# Antibody Fv variants against inosine-5'-monophosphate dehydrogenase

The target is inosine-5'-monophosphate dehydrogenase.

Target sequence: MARRIADVMTRRVVYLPADTPLDEAAQAMRDQGIGDVVVTQGPAVSGIVTDRDIVVRAVAEGLAPAKTTLGAIATRELIMIEESATVEEAVQAMRSRAVRRLVVCDAERNAVGLLSLSDIALLPLPSAA

Starting Fv, numbered sequentially along each chain: VH: QVQLVQSGAEVKKPGSSVKVSCKASGGTFRYYIFNWVRQAPGQGLEWMGGIIPYSGTANYAQKFQGRVTITADKSTSTAYMELSSLRSEDTAVYYCARSFLLLNDFGSLLDVWGQGTTVTVSS VL: QSVLTQPPSASGTPGQRVTISCSGSSSNIGRSLVNWYQQLPGTAPKLLIYDDNERPSGVPDRFSGSKSGTSASLAISGLQSEDEADYYCAAWDSSLSALVFGGGIKLTVL

Modelled complex:
Amino acid sequence: MARRIADVMTRRVVYLPADTPLDEAAQAMRDQGIGDVVVTQGPAVSGIVTDRDIVVRAVAEGLAPAKTTLGAIATRELIMIEESATVEEAVQAMRSRAVRRLVVCDAERNAVGLLSLSDIALLPLPSAA
Amino acid sequence: QVQLVQSGAEVKKPGSSVKVSCKASGGTFRYYIFNWVRQAPGQGLEWMGGIIPYSGTANYAQKFQGRVTITADKSTSTAYMELSSLRSEDTAVYYCARSFLLLNDFGSLLDVWGQGTTVTVSS
Amino acid sequence: QSVLTQPPSASGTPGQRVTISCSGSSSNIGRSLVNWYQQLPGTAPKLLIYDDNERPSGVPDRFSGSKSGTSASLAISGLQSEDEADYYCAAWDSSLSALVFGGGIKLTVL
Repeated sequence: MARRIADVMTRRVVYLPADTPLDEAAQAMRDQGIGDVVVTQGPAVSGIVTDRDIVVRAVAEGLAPAKTTLGAIATRELIMIEESATVEEAVQAMRSRAVRRLVVCDAERNAVGLLSLSDIALLPLPSAA
Repeated sequence: QVQLVQSGAEVKKPGSSVKVSCKASGGTFRYYIFNWVRQAPGQGLEWMGGIIPYSGTANYAQKFQGRVTITADKSTSTAYMELSSLRSEDTAVYYCARSFLLLNDFGSLLDVWGQGTTVTVSS
Repeated sequence: QSVLTQPPSASGTPGQRVTISCSGSSSNIGRSLVNWYQQLPGTAPKLLIYDDNERPSGVPDRFSGSKSGTSASLAISGLQSEDEADYYCAAWDSSLSALVFGGGIKLTVL
């Protein structure tokens, strides 16, 4: 049986609203031990921000973290995949769309996880019998 | 360091209401979920509901729907739980507990707990 | 009645390994992360294990969590007298739209 992305995805998906100031977002990342957050506008997922994005898109540009929002620097092109998909299907989706992360959804299209190339890189290689 | 400090013990008569407060200090308030969990004497933990202060969105366990109201005051970093139509079986310790904002999960990871508020409903 | 099922008690002697079980369903443990709480006598619960198998800072590495299917386990190796407490598993239940707890298990250290 092919390995499903539901078995390997990051299930604790932390979100913050798009109007969250970057200093508060950075505090949440520190307190929760995470390097990225999903950004929302109302009930909808609207982007992703990483700790690297805060450094590169705000600090490097001289923007004040308390006056800059997650929405202002978020990566907005998000590709979704169903949790029932296989790891092979996920790799193909990442390659074909040139993305390093996928938002994993359930049958009702709710976001239930996040899958990155690093999640896949940690999987054991198939062994030959 | 985040702390949740709850209001003091209460003794109430059946049919009355109680309002318990939970003040957060040492961290951010509006971008978390503040949950209420109670524990009757000799019993386990029971989730009552929770609130997201930035949006005012509250969710309630079905058992308490209609009797519990959970609110938040962002200006004082304080969450409240009001339980109405009290009965003797509502005698319990009431805890507030904080969790992260999680997609498709209204606060299952309770990382910080208040000290608890004993509510005694005597007939 | 607890949505998650735990045995009511367990016991062990100092130095032993004890495993505490928690059984759920596909609507809770089967699709949501499991967290464990320790409640020492007379105190509030404290987070012990989160996200199935992660330890918060300050929790000794003799505590470990695991999950298989719709069941979760908490293992305590090198049992110590201060581990005498009540232990609760918890998870989000998508069908109930609620946080659900196990009934709690009283661990006695003999």

Every structure and every effect on binding below is a computational prediction, not a measurement.

## 1. Heavy-chain R30E and F100L

Predicted binding after R30E and F100L is weaker. Heavy-chain Arg30, in CDR-H1, has no consistent partner, while Phe100, in CDR-H3, rests against target Gln32. The variant cannot be placed reliably on the target, and neither replacement can be blamed alone. The starting design remains the running best.

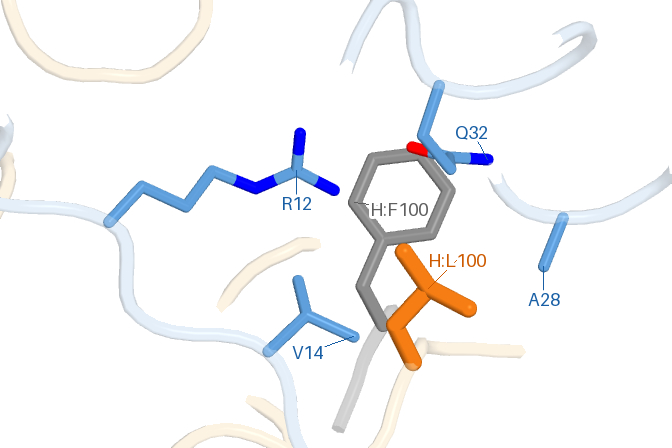
Heavy-chain F100L, with the old side chain in gray, the new one in orange, and target Arg12, Val14, Ala28 and Gln32 in blue. In every panel, a dashed line is a polar contact in that particular model; the text follows the consensus of the predictions, so the two can differ.

## 2. Heavy-chain N104G

The computed effect of N104G on binding is unfavorable. Asn104, in CDR-H3, hydrogen bonds to the backbone of target Ala111, and with glycine no dependable binding mode emerges. Losing the side chain may both remove an anchor and loosen the loop, so asparagine stays.

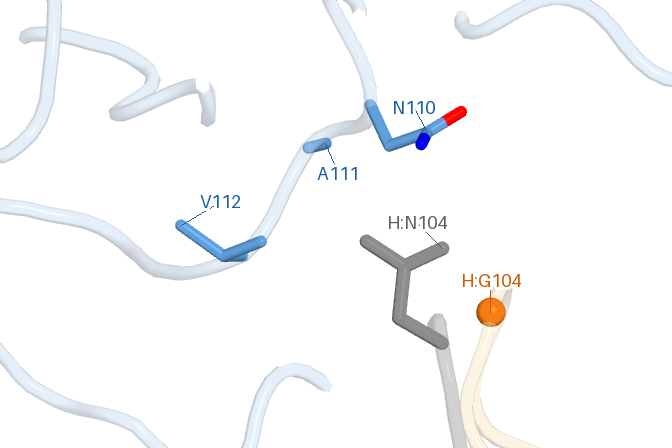
Heavy-chain N104G, overlaid on the earlier design's pose, near target Asn110, Ala111 and Val112.

## 3. Heavy-chain F100P

F100P is expected to leave the Fv binding much more tightly. Proline sits against target Gln32, as phenylalanine does. Elsewhere, heavy-chain Asp111 gains a hydrogen bond to Gln32, and heavy-chain Leu103 loses contact with target Val38.

These changes seem small for so large a gain. Proline restricts its own backbone, so it may hold CDR-H3 in a shape that suits the target. This variant becomes the running best.

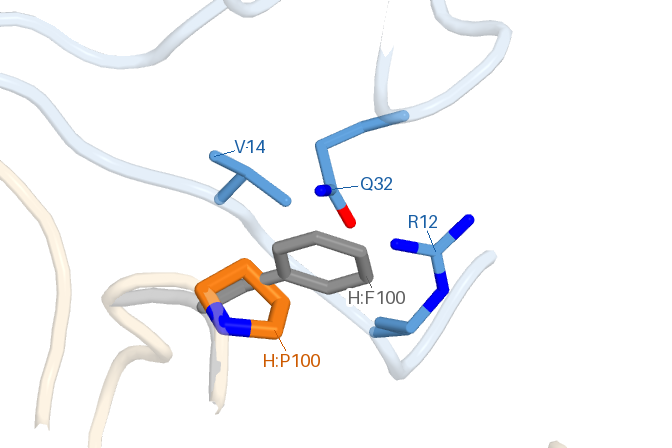
Heavy-chain F100P beside target Arg12, Val14 and Gln32.

## 4. Heavy-chain L109E

Modelled binding after L109E is stronger. At this CDR-H3 position leucine only lies against target Arg12, whereas glutamate forms a salt bridge with it. Light-chain Tyr50 also comes into contact with Arg12, while light-chain Asp51 loses its own salt bridge there and heavy-chain Asp111 loses its hydrogen bond to target Gln32.

Pairing the arginine's positive charge from CDR-H3 apparently outweighs those losses. L109E joins F100P in the running best.

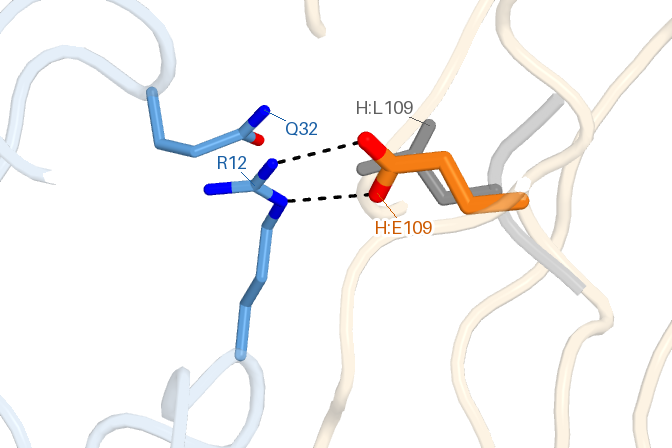
Heavy-chain L109E with target Arg12 and Gln32.

## 5. Heavy-chain L103F

L103F has an unfavorable predicted effect on binding. Leu103, in CDR-H3, shares a backbone hydrogen bond with target Val13 and, in the running best, touches Val13, Tyr15 and Val38. Phenylalanine keeps all of this and also reaches target Val45, Ala111, Val112 and Gly113, but light-chain Arg31 loses its salt bridge to target Asp106.

Touching more residues need not mean fitting better, and the ring may crowd this hydrophobic patch. Leucine stays.

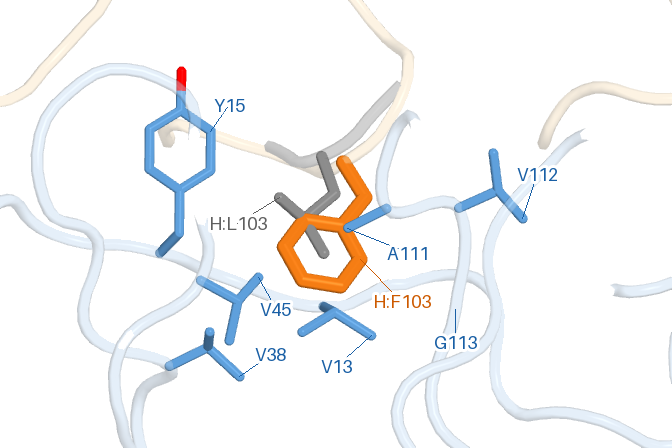
Heavy-chain L103F among target Val13, Tyr15, Val38, Val45, Ala111, Val112 and Gly113.

## 6. Heavy-chain P100Q

With P100Q, the Fv is predicted to bind far less tightly. Glutamine keeps the contact with target Gln32 and adds a hydrogen bond to target Arg12. Heavy-chain Tyr31 also gains a hydrogen bond to target Glu24, and light-chain Asp51 regains its salt bridge to Arg12.

The contacts do not explain the drop, though it fits the idea that proline matters for loop shape. Proline is retained.

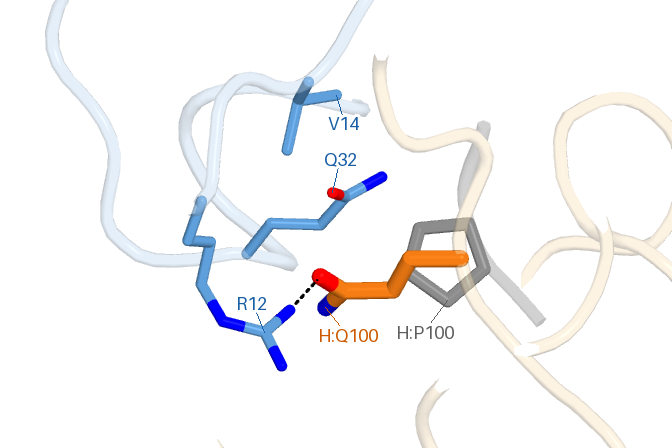
Heavy-chain P100Q near target Arg12, Val14 and Gln32.

## 7. Heavy-chain L101F

Computed binding after L101F is much weaker. Leu101, in CDR-H3, lies against target Tyr15, and their backbones are hydrogen bonded. With phenylalanine, the Fv has no convincing placement. Backbone pairing needs a close, well-aligned approach, which a bulky ring could obstruct. The replacement is dropped.

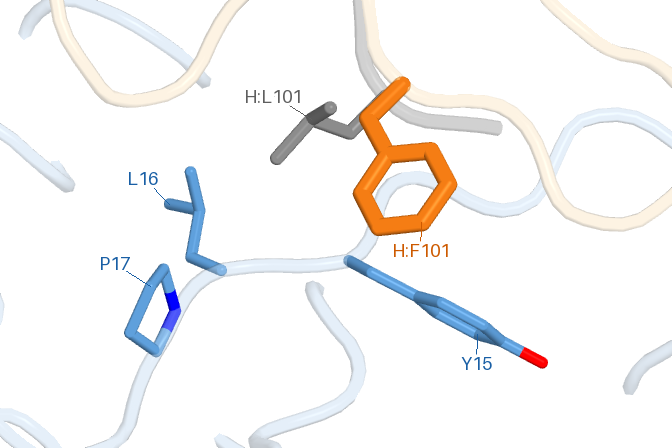
Heavy-chain L101F beside target Tyr15, Leu16 and Pro17.

## 8. Heavy-chain Y31N

The predicted effect of Y31N on binding is roughly neutral. Tyr31, in CDR-H1, spreads across target Leu16, Pro17, Thr20 and Glu24, while the smaller asparagine reaches only Leu16. The ring's broad footprint therefore seems to contribute little on balance. With no clear gain, the running best keeps tyrosine.

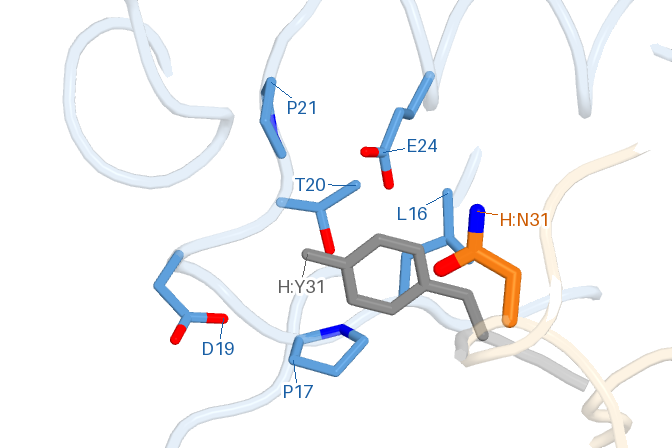
Heavy-chain Y31N with target Leu16, Pro17, Asp19, Thr20, Pro21 and Glu24.

## 9. Heavy-chain D111N and light-chain D51N

Together, D111N and D51N are expected to tighten binding. Heavy-chain position 111, in CDR-H3, only grazes target Gln32 before and after. Light-chain position 51, in CDR-L2, stays against target Arg12.

Each replacement removes a negative charge while preserving size, which may lower the cost of shedding water where an acid has no salt bridge to the target. The contacts themselves offer no explanation, and neither replacement can take sole credit. Both enter the running best.

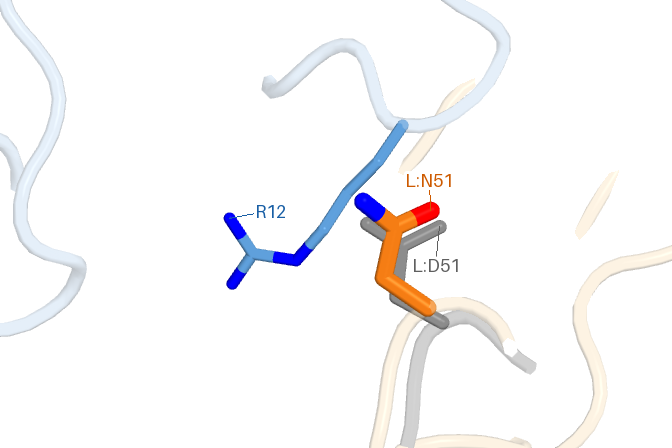
Light-chain D51N beside target Arg12.

## 10. Heavy-chain E109L

Predicted binding after E109L is far weaker. Restoring leucine removes the salt bridge to target Arg12 and leaves this position without a stable contact. Light-chain Tyr50 loses touch with Arg12 too. With light-chain position 51 now neutral, the arginine may depend all the more on this glutamate, which stays.

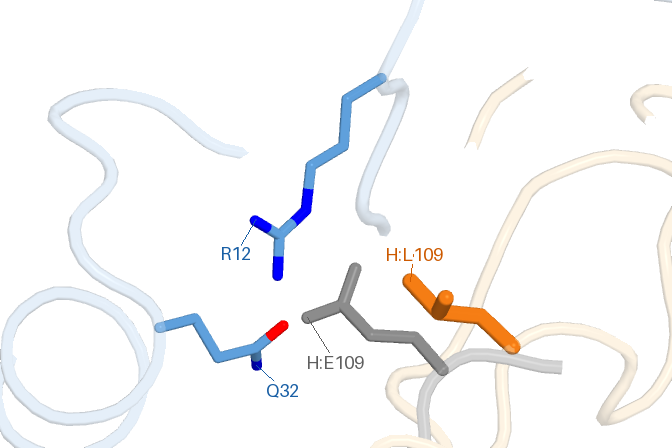
Heavy-chain E109L with target Arg12 and Gln32.

## 11. Heavy-chain L101I and L103P

The modelled effect of L101I with L103P on binding is strongly unfavorable. The two leucines make backbone hydrogen bonds to target Tyr15 and Val13, respectively, and the variant yields no trustworthy complex. Isoleucine branches next to the backbone and proline lacks an amide hydrogen, so either could disturb that pairing. Neither is kept.

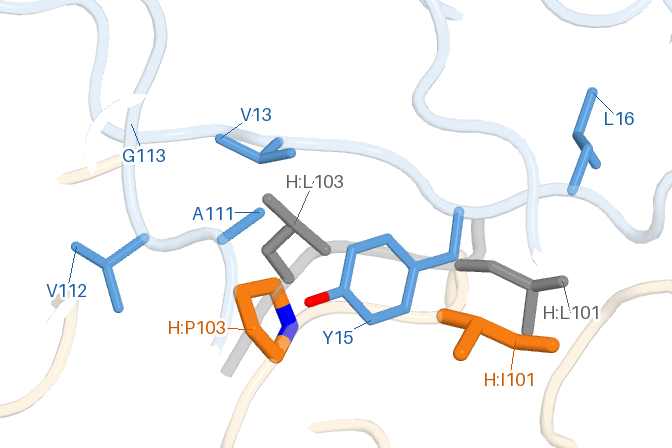
Heavy-chain L101I and L103P near target Val13, Tyr15, Leu16, Ala111, Val112 and Gly113.

## 12. Heavy-chain E109D and light-chain N51D

E109D with N51D is predicted to leave the Fv binding much less tightly. Both aspartates form salt bridges with target Arg12, where previously only the glutamate does. Heavy-chain Thr28 and Leu103 gain contacts with target Gln27 and Val45, respectively, and heavy-chain Asn104 hydrogen bonds to the backbone of target Val112. However, heavy-chain Pro100 loses target Gln32, and light-chain Tyr50 loses Arg12.

The shorter acid might pull the loop out of position, or a second charge might be costly to bury. This variant cannot separate the two, and the running best stands.

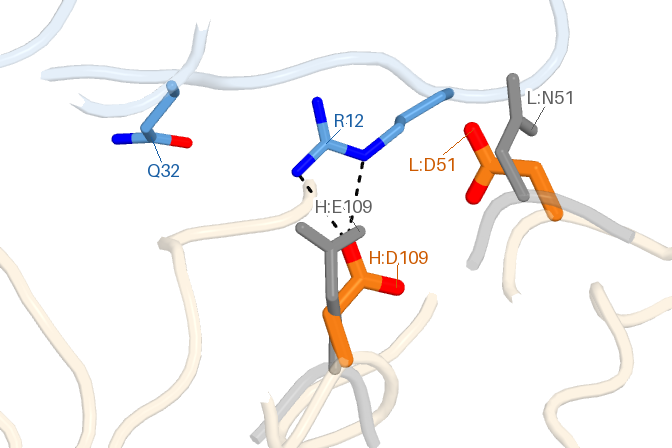
Heavy-chain E109D and light-chain N51D with target Arg12 and Gln32.

## 13. Heavy-chain P100L

Computed binding after P100L is weaker. Leucine meets target Gln32 just as proline does, so the contacts do not distinguish them. Phenylalanine, glutamine and leucine all reach that residue and all trail proline, which again suggests a role for backbone restraint. Proline stays.

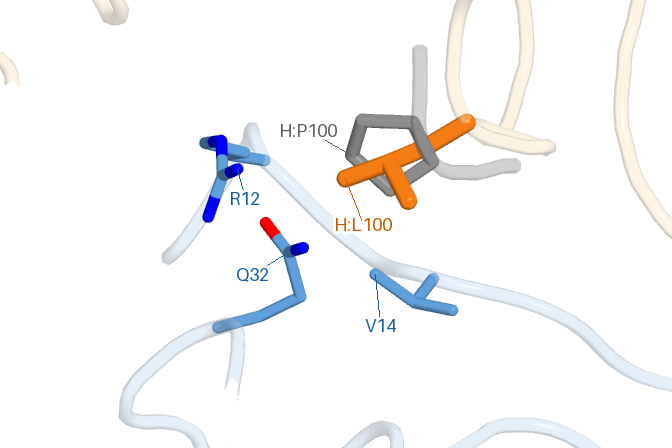
Heavy-chain P100L beside target Arg12, Val14 and Gln32.

## 14. Heavy-chain E109G

E109G has a strongly unfavorable predicted effect on binding. The salt bridge to target Arg12 disappears, and glycine makes no lasting contact in its place. Flexibility may contribute, but leucine also fares badly here, so the lost charge pair is the simpler explanation. Glutamate is retained.

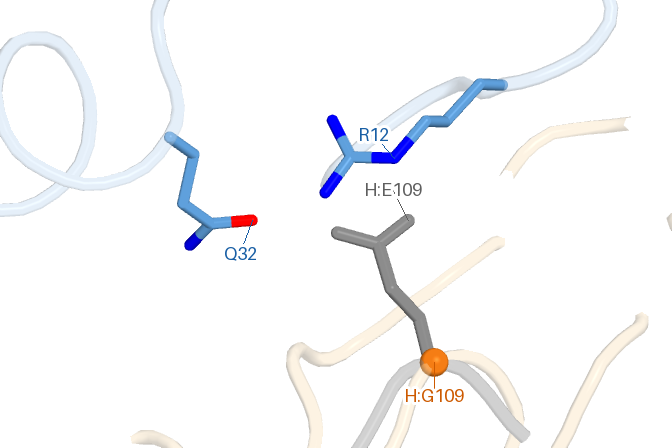
Heavy-chain E109G near target Arg12 and Gln32.

## 15. Heavy-chain L101G

With L101G, the Fv is expected to bind far less tightly. The backbone hydrogen bond to target Tyr15 survives, but the packing against it is gone. The Fv also shifts, and heavy-chain Tyr31 loses target Pro17 and Pro21. The leucine side chain appears to help seat the antibody in a way the hydrogen bond alone cannot, and it stays.

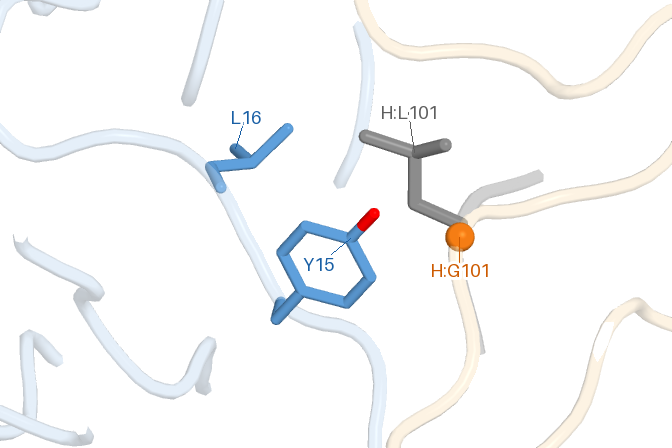
Heavy-chain L101G beside target Tyr15 and Leu16.

## 16. Heavy-chain L103P

Modelled binding after L103P is much weaker. Leucine here pairs with the backbone of target Val13 and nestles against Val13, Tyr15 and Ala111, whereas the proline variant has no reliable placement. Proline cannot donate a backbone hydrogen bond and probably distorts the pairing. This replacement alone could account for variant 11, leaving the effect of L101I unknown. The running best is unchanged.

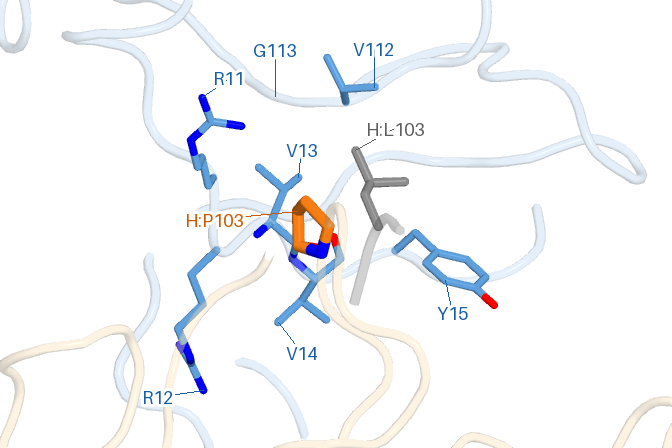
Heavy-chain L103P, overlaid on the earlier design's pose, with target Arg11 through Tyr15, Val112 and Gly113.

## 17. Heavy-chain L101Y and L102Y

The computed effect of L101Y with L102Y on binding is strongly unfavorable. These CDR-H3 leucines touch target Tyr15 and Val14, respectively, and with two tyrosines the Fv's position becomes uncertain. The rings may be too bulky to lie along the target strand. That would agree with L101F, but L102Y is never tested alone. Neither is carried forward.

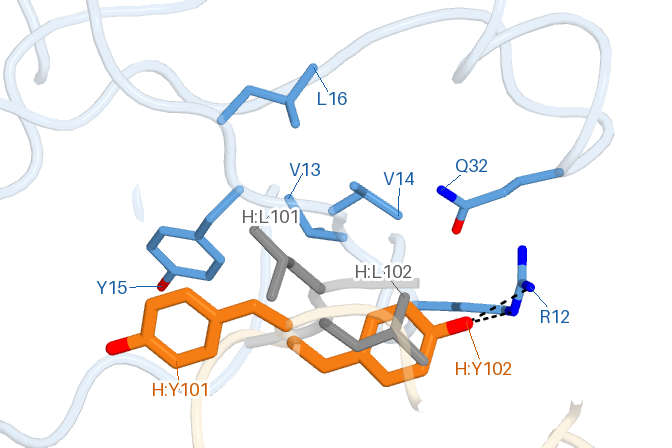
Heavy-chain L101Y and L102Y with target Arg12 through Leu16 and Gln32.

## The final design and what the target favors

The overall best is variant 9, which carries heavy-chain F100P, L109E and D111N plus light-chain D51N. It is predicted to bind far better than the start, and its interface is modelled with confidence.

Final Fv: VH: QVQLVQSGAEVKKPGSSVKVSCKASGGTFRYYIFNWVRQAPGQGLEWMGGIIPYSGTANYAQKFQGRVTITADKSTSTAYMELSSLRSEDTAVYYCARSPLLLNDFGSELNVWGQGTTVTVSS VL: QSVLTQPPSASGTPGQRVTISCSGSSSNIGRSLVNWYQQLPGTAPKLLIYNDNERPSGVPDRFSGSKSGTSASLAISGLQSEDEADYYCAAWDSSLSALVFGGGIKLTVL

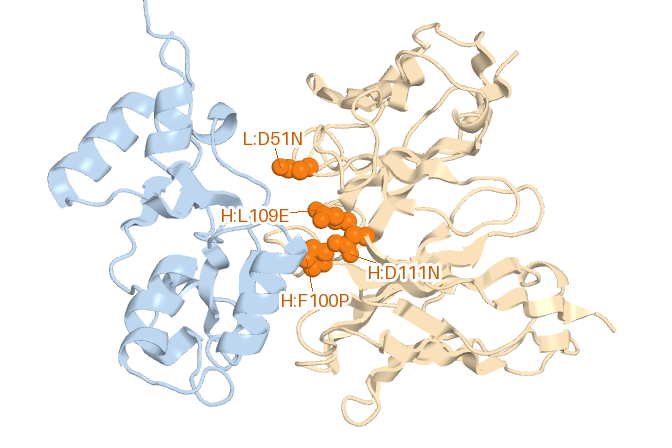
The final complex, with the target in pale blue, the Fv in pale orange, and the side chains that differ from the start as orange spheres.

The predictions favor a CDR-H3 that runs along the target strand around Val14. Heavy-chain Leu101 and Leu103 supply both backbone hydrogen bonds and medium-sized hydrophobic side chains, with Leu102 between them. Proline is preferred at heavy-chain 100, probably for loop shape, and asparagine is preferred over glycine at heavy-chain 104.

At target Arg12, they favor a salt bridge from heavy-chain Glu109, with light-chain Leu33, Tyr50 and Asn51 packed around the arginine. Neutral amides at heavy-chain 111 and light-chain 51 do better than acids when changed together. Heavy-chain 31 accepts either tyrosine or asparagine.

On the heavy chain, the predictions argue against aromatic rings at 101 or 103, glycine at 101, proline at 103 and loss of the glutamate at 109. Extra contacts elsewhere do not make up for disturbing this core in any variant tried.